Substitutions in a minibinder against a phage head closure protein

The starting design is a helical minibinder of 66 residues, modelled against a phage head closure protein from Oscillospiraceae.

Target sequence: MCDFDTPVKLIAVTVTGRDDIGNPIRKETVTAVWAQLKSITRAEFQAAGAIGLKPSMLVVVPEADYNSETLVELDDVRYTVYRTFLAGENRELYVIGKGGEADVSKGG

Starting binder sequence: QPYVSEDALLNFMENDEGGEAFLDYVRKNYPEYMELFDEDGEFEETDETVEVLLEIFRAFMRELPQ

In silico complex, binder last:
Amino acid sequence: MCDFDTPVKLIAVTVTGRDDIGNPIRKETVTAVWAQLKSITRAEFQAAGAIGLKPSMLVVVPEADYNSETLVELDDVRYTVYRTFLAGENRELYVIGKGGEADVSKGG
Amino acid sequence: QPYVSEDALLNFMENDEGGEAFLDYVRKNYPEYMELFDEDGEFEETDETVEVLLEIFRAFMRELPQ
Repeated sequence: MCDFDTPVKLIAVTVTGRDDIGNPIRKETVTAVWAQLKSITRAEFQAAGAIGLKPSMLVVVPEADYNSETLVELDDVRYTVYRTFLAGENRELYVIGKGGEADVSKGG
Repeated sequence: QPYVSEDALLNFMENDEGGEAFLDYVRKNYPEYMELFDEDGEFEETDETVEVLLEIFRAFMRELPQ
């Protein structure tokens, strides 16, 4: 049995209109949920690589907690969801992250 | 399944990696639409521009192997 032991924030950023010069008016809805983190399979890494993406991880949340959010925040880092799959009672979120930015713990 | 909407496009473009991959796709496959982007890779988010880029974004995401 897999545990949903990782706190993440699901973030929906919705454009609700535009201002006088055309800039989007954004509304963020942030929902804290418990997720399970998994590694990206080699097959998915190759699939995403075909369009120039390097997936960071697979974030699994209960389907009941998912409302089509396109961002996942983990440890104050935002990841962008590029595809999802419904897997039983869970939603699998495939995300791209920092885009080559090293985290602070690696030193280089 | 790829998530394709105006919100998805805009959030994808805010991601440095996603934005770079999409710009490379536009440059290669839709070079006439590169004029929508400024020197920093930013575009004016008018309804017309977003609608055009969203159609290109759908094509881009279809390249993701199933």

The binder's first helix and the loop after it lie along the target's strands, near Thr70, Thr80 and Ile96. Its second helix meets the target loop from Gly52 to Lys54, while its fourth helix and tail rest against target Ile51, Tyr82 and Arg83. All structures and binding effects here are predictions from computer-built interfaces, not measurements. Each mutant is made from the running best, initially the starting design, and compared with it.

Q: Binder Glu14 forms a salt bridge with target Arg26, and binder Phe60 leans on target Ile51. Say we introduce E14P and F60L. Is the prediction a gain, a loss or no real change?

A: No real change, so neither is kept. Pro14 gives up the salt bridge, while Leu60 still meets Ile51. The bridge appears dispensable, although the two substitutions could offset each other.

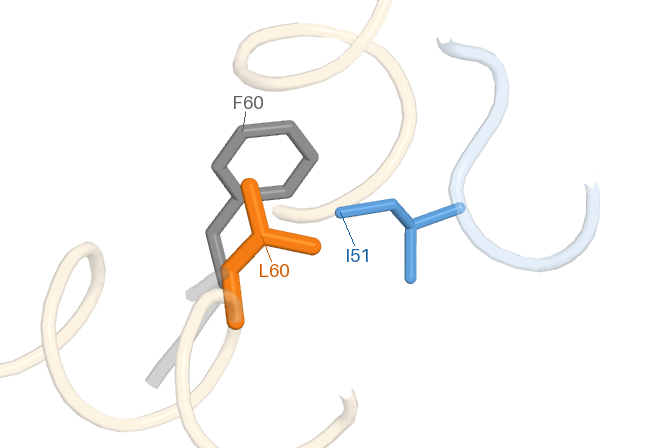
F60L beside target Ile51, with the old side chain gray, the new one orange and target residues blue. The close-ups each come from a single predicted structure, whose polar contacts are dashed; the discussion ignores those that don't recur across predictions.

Q: Binder Glu6 pairs with target Arg18, Leu10 grazes target Val15, and Gly18 grazes target Leu53 and Ile96. Is the mutant with E6M, L10G and G18P predicted to bind more tightly than the running best?

A: No; predicted binding is weaker, and the mutant cannot be placed reliably. Glycine and proline can both destabilize helices, but no single substitution can be blamed.

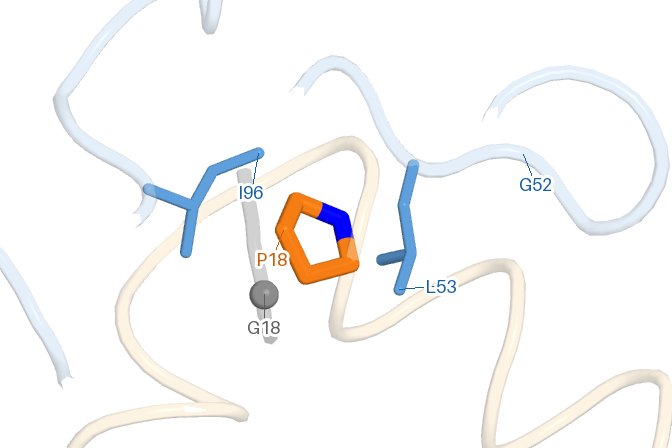
G18P with target Gly52, Leu53 and Ile96.

Q: Binder Glu63, in the fourth helix, only brushes target Ile51. Could E63K boost predicted binding?

A: No, it likely stays level, and the substitution is dropped. Lys63 lies against Ile51, but neither this contact nor the reversed charge seems to matter much.

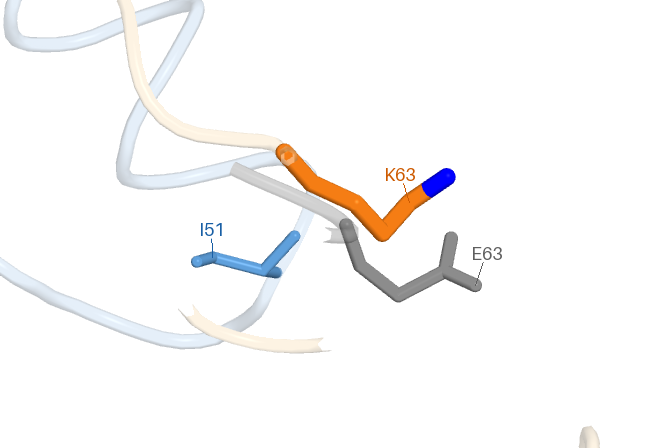
E63K beside target Ile51.

Q: Binder Pro2 sits at the edge of target Tyr82 and Arg83, and Gly18 is close to target Leu53 and Ile96. With P2S and G18K, is a gain, a loss or no real change expected?

A: A loss, with no dependable binding position. Both mutants that replace Gly18 fare worse, which hints at limited room there, though each carries other changes.

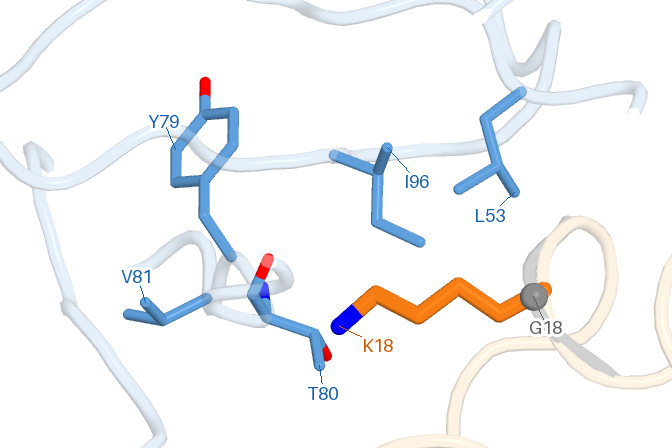
G18K laid onto the earlier design's pose, with target Leu53, Thr80 and Ile96.

Q: Binder Asn11 hydrogen-bonds to target Thr70, and Phe60 touches target Ile51. Binder Asn15 rests on target Thr80 and Ile96, bonding to Thr80 and the Gly97 backbone. Do N11H, N15L and F60M together tighten modelled binding?

A: No; it is weaker, and the arrangement of the complex becomes uncertain. Leucine cannot make the side-chain hydrogen bonds of Asn15, a plausible cause that this mutant does not isolate.

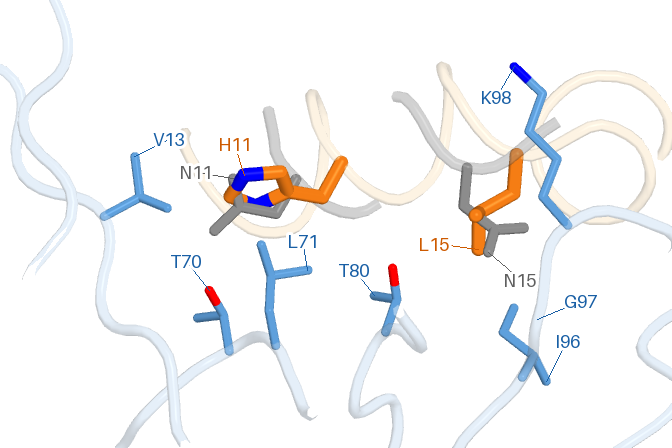
N11H and N15L with target Thr70, Thr80, Ile96 and Gly97.

Q: Binder Asp7, in the first helix, touches target Thr14 and hydrogen-bonds to the Val15 backbone. Could D7E strengthen predicted binding?

A: Yes, it likely does, and D7E enters the running best. Glu7 lies along target Ala12, Val13 and Thr70, bonding to the Val13 backbone and to Thr70. The extra methylene probably lets the same charged group reach better partners, even as binder Glu6 loses its salt bridge.

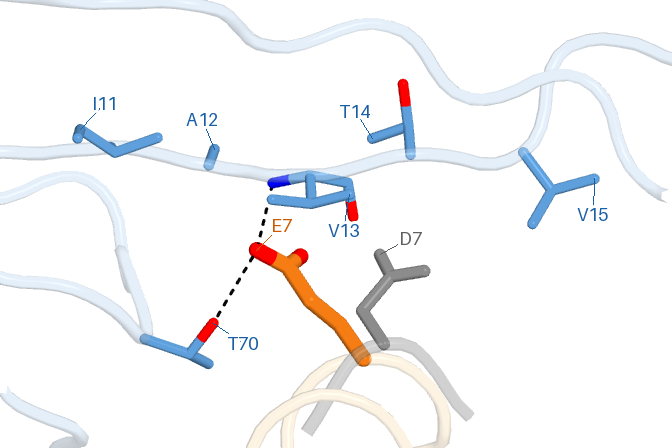
D7E with target Ala12, Val13, Thr14, Val15 and Thr70.

Q: Binder Glu7 holds those bonds, Asn11 bonds to target Thr70 and touches Leu71, and Glu63 skims target Ile51. Say we make E7N, N11A and E63L. Gain, loss or no real change in the prediction?

A: Loss. Ala11 and Leu63 make nonpolar contact with Thr70 and Ile51 respectively, but the shorter Asn7 hardly reaches the target. The missing hydrogen bonds may be responsible, though the effects cannot be separated.

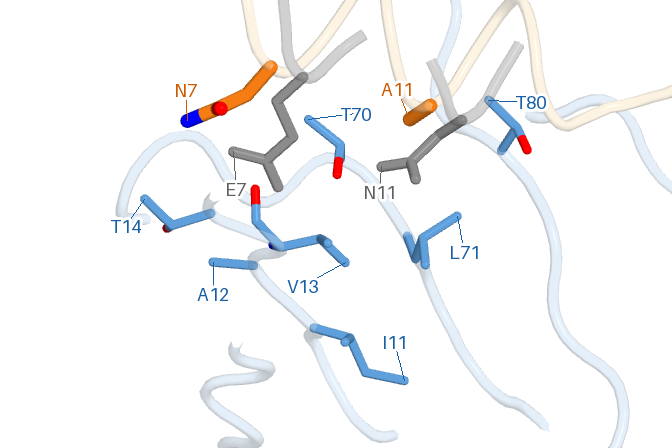
E7N and N11A with target Val13, Thr14, Thr70 and Leu71.

Q: Binder Ala8 has a glancing contact with target Thr70, and Phe60 lies against target Ile51. Is the mutant with A8M and F60M expected to bind more tightly?

A: Yes, and both are carried forward. Met8 lightly touches target Thr70, Val81 and Tyr82, and Met60 keeps the Ile51 contact. Binder Phe12, Ala21 and Glu63 gain contacts, while Gln1 loses a backbone bond to target Thr84. Flexible methionines may let the surfaces settle together, but neither earns the credit alone.

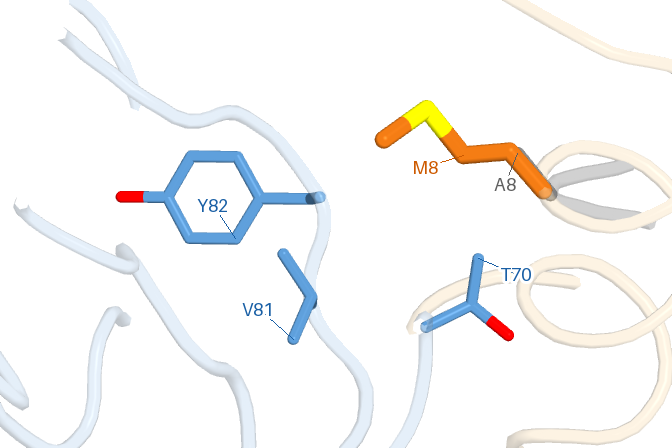
A8M with target Thr70, Val81 and Tyr82.

Q: Binder Tyr25, in the second helix, grazes target Ile51, and Glu63 now rests on it. Could Y25R with E63D improve predicted binding?

A: No, it likely falls sharply, and no trustworthy complex emerges. Arginine brings charge near a nonpolar patch, and aspartate is shorter and less suited to helices than glutamate; either could contribute.

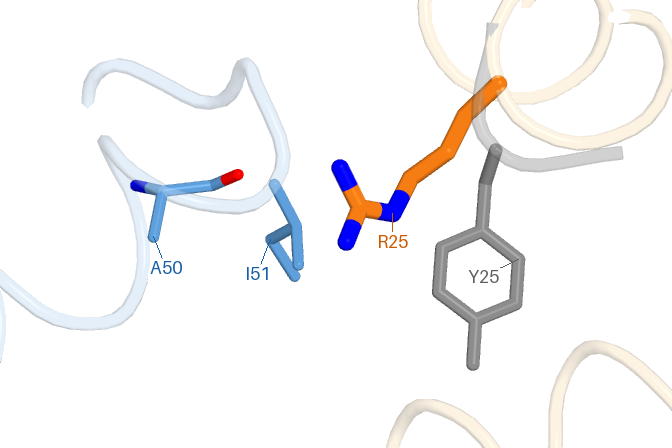
Y25R laid onto the earlier design's pose, with target Ala50 and Ile51.

Q: Binder Asn15 still bonds to target Thr80 and the Gly97 backbone, beside Ile96. Does N15E bring a predicted gain, a loss or no real change?

A: A large loss. Glu15 keeps only faint contact with these residues. Asparagine's amide can both donate and accept hydrogen bonds, whereas the longer, charged glutamate only accepts, so the site probably depends on that compact amide.

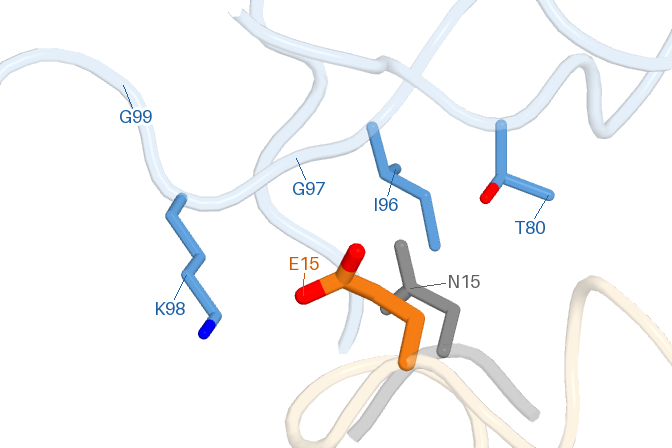
N15E with target Thr80, Ile96, Gly97 and Lys98.

Q: Binder Phe12 nestles among target Leu53, Tyr82 and Ile96, Asn15 bonds to target Thr80 and Gly97, and Tyr25 skims target Ile51. Is the mutant with F12H, N15H and Y25H modelled to bind more tightly?

A: No; predicted binding is far weaker, and the binder's placement is unreliable. Histidine is more polar than phenylalanine and bulkier than asparagine, so it may suit neither site. Its separate effects remain unknown.

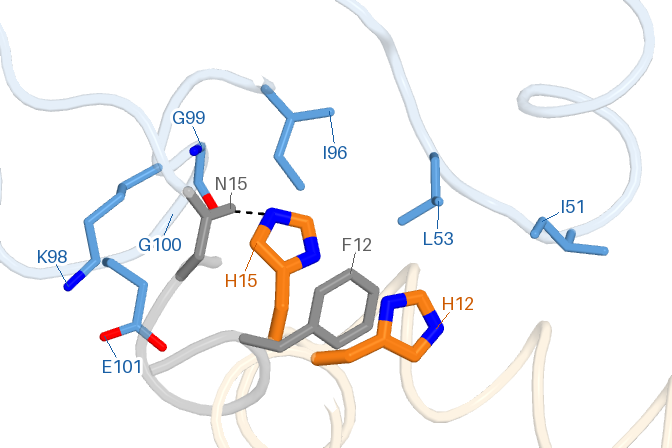
F12H and N15H with target Ile51, Leu53, Ile96 and Lys98.

Q: Binder Glu7 hydrogen-bonds to target Thr70 and the Val13 backbone. Could E7L boost predicted binding?

A: No, it likely drops steeply. Leu7 makes only slight contact with those residues and cannot bond through its side chain. Taken with the aspartate and asparagine results, this suggests that the position needs both reach and a polar tip.

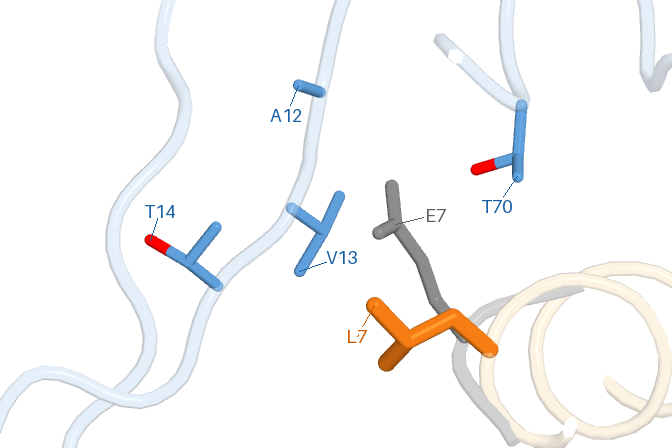
E7L with target Ala12, Val13, Thr14 and Thr70.

Q: Binder Pro2, in the N-terminal loop, has no lasting target contact at this stage. Say we introduce P2F. Is a gain, a loss or no real change expected?

A: A gain, and P2F joins the running best. Phe2 settles against target Arg83, Phe85 and Tyr94, binder Tyr3 forms a backbone hydrogen bond with target Thr84, and binder Val4 meets Arg83. An aromatic ring suits these flat side chains and probably anchors the loop, outweighing the hydrogen bonds that binder Glu7 loses.

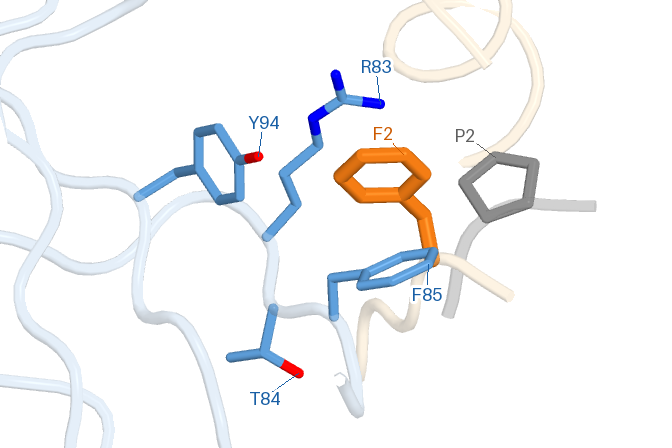
P2F with target Arg83, Thr84, Phe85 and Tyr94, the old binder laid onto the new pose.

Q: Binder Glu17 stretches along target Leu53, Lys54 and Ile96 and bonds to the Lys54 backbone. Is the E17D mutant predicted to bind more tightly than the running best?

A: No; it is predicted to be much weaker. Asp17 merely grazes target Gly99, and the binder's N-terminal loop loses part of its hold. The charge is unchanged, so the shorter reach is the likely problem.

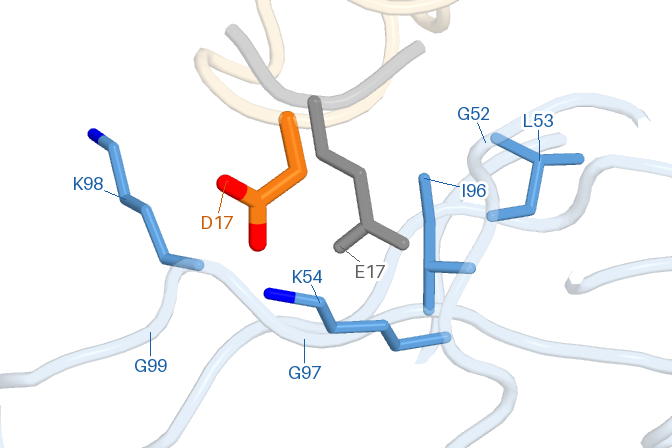
E17D with target Leu53, Lys54, Ile96 and Gly99.

Q: Binder Gln1 brushes target Thr84, Phe85 and Leu86, and Glu45, in a loop, brushes target Arg18. Could Q1I with E45L raise predicted affinity?

A: No, they likely lower it. Ile1 remains just as peripheral, and Leu45 has no persistent target contact. These small contact changes do not explain the loss.

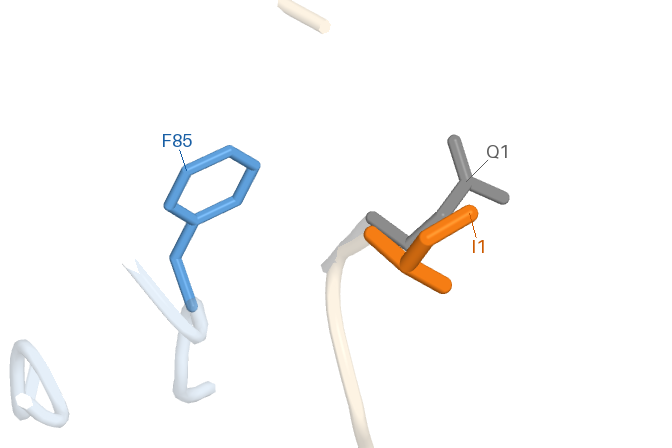
Q1I beside target Phe85.

Q: Binder Leu64, just past the fourth helix, sits among target Ala47, Ala48, Ile51, Tyr82 and Arg83. With L64F, is the prediction a gain, a loss or no real change?

A: A large loss. Phe64 keeps those neighbors and adds target Glu44, but binder Phe2 loses its contacts. The bigger ring may fit poorly and shift the binder, so touching more residues at one site need not help.

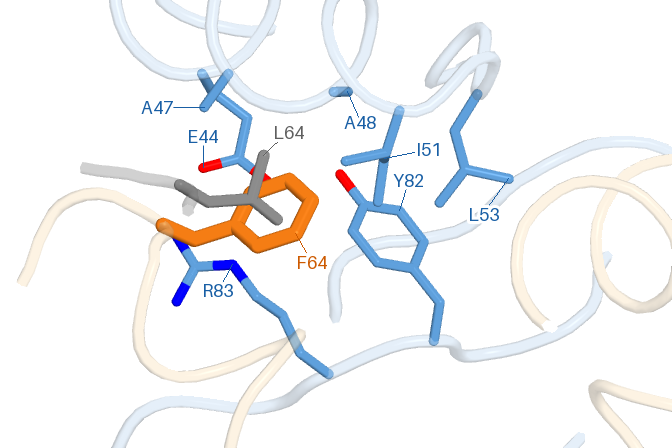
L64F with target Glu44, Ala47, Ala48, Ile51, Tyr82 and Arg83.

Q: Binder Gln1 lies loosely by target Thr84 to Leu86, Phe2 contacts target Arg83, Phe85 and Tyr94, and Asn11 bonds to target Thr70. Do Q1P, F2N and N11A together tighten modelled binding?

A: No; it is far weaker. Pro1 stays peripheral, Ala11 touches Thr70, and Asn2 bonds to Arg83 without covering the aromatic residues. Given the earlier effect of P2F, losing that ring is the leading suspect.

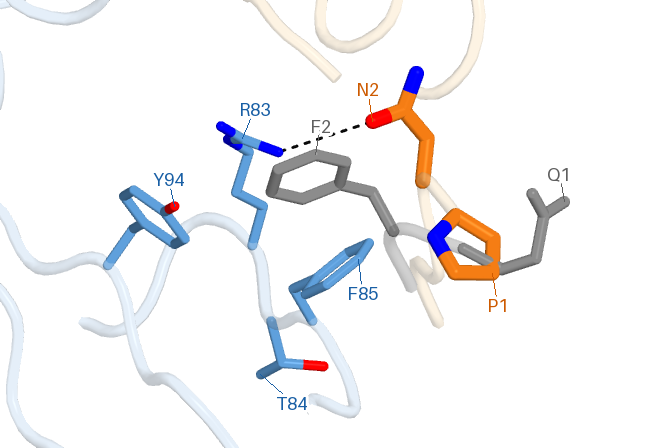
F2N and Q1P with target Arg83, Thr84, Phe85 and Tyr94.

Q: Binder Leu64 occupies the hollow between the target helix bearing Ile51 and the strand bearing Tyr82. Could L64V boost predicted binding?

A: No, it likely cuts binding severely, and the mutant has no reliable docked position. Valine may be too short to fill the hollow. Since phenylalanine also fares badly, leucine's size and shape seem to matter.

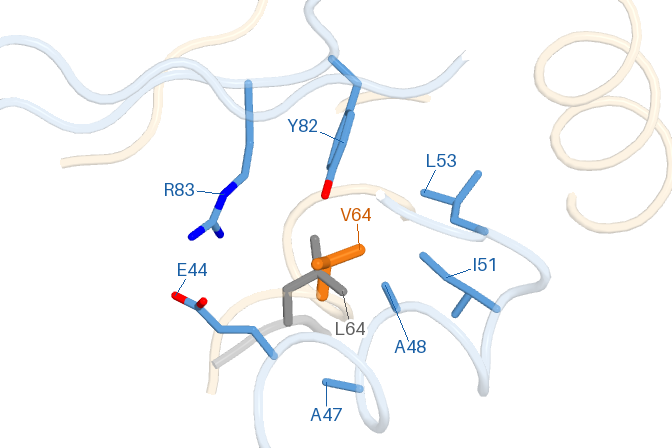
L64V with target Ala47, Ala48, Ile51, Tyr82 and Arg83.

Q: Binder Gln1 grazes target Thr84 to Leu86, Asn11 bonds to target Thr70, and Tyr25 now has no stable target contact. Say we make Q1P, N11A and Y25F. Predicted gain, loss or no real change?

A: Gain, and all three are kept. Pro1 and Ala11 touch the target only lightly, Phe25 stays clear of it, and binder Met60 reaches target Leu53. The contacts do not clearly explain the gain. Q1P and N11A also appeared alongside F2N, which strengthens the case against that substitution.

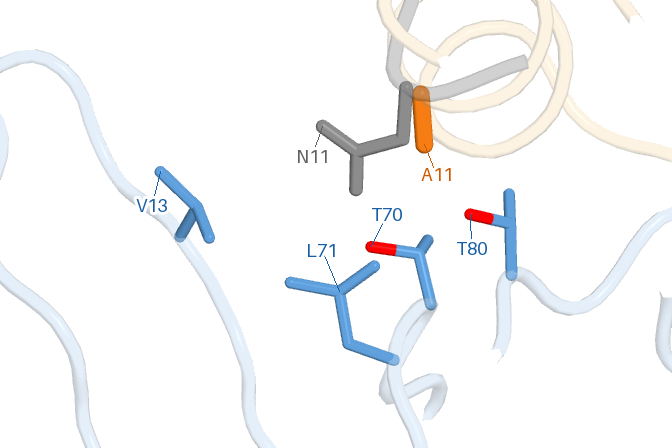
N11A with target Val13, Thr70, Leu71 and Thr80.

This mutant is the overall best, carrying Q1P, P2F, D7E, A8M, N11A, Y25F and F60M. It is predicted to bind far better than the starting design, and its interface is modelled with confidence.

Final binder sequence: PFYVSEEMLLAFMENDEGGEAFLDFVRKNYPEYMELFDEDGEFEETDETVEVLLEIFRAMMRELPQ

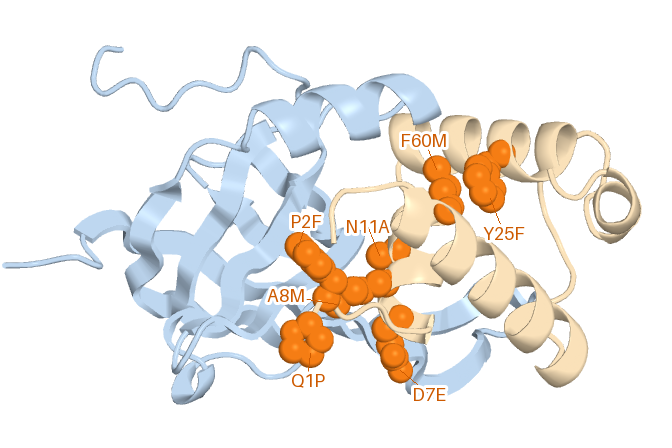
The final complex, with the target pale blue, the binder pale orange and side chains that differ from the start as orange spheres.

The predictions favor a binder that covers the target's nonpolar surface with well-fitted side chains. They favor an aromatic ring at binder position 2, against target Arg83, Phe85 and Tyr94, and leucine at position 64, between target Ile51 and Tyr82. Binder Phe12, Met8 and Met60 extend that coverage, although none is tested alone. Among polar residues, they favor Asn15 bonding to target Thr80 and Glu17 reaching the target's Lys54 backbone. Glutamate is also preferred at binder position 7, though its hydrogen bonds do not persist in the final model.

The predictions disfavor a larger or smaller side chain at binder position 64, a shorter one at 17, glutamate at 15 and leucine at 7. With less certainty, because other substitutions came along, they also argue against replacing binder Gly18 or putting more polar residues at positions 2, 12 and 25.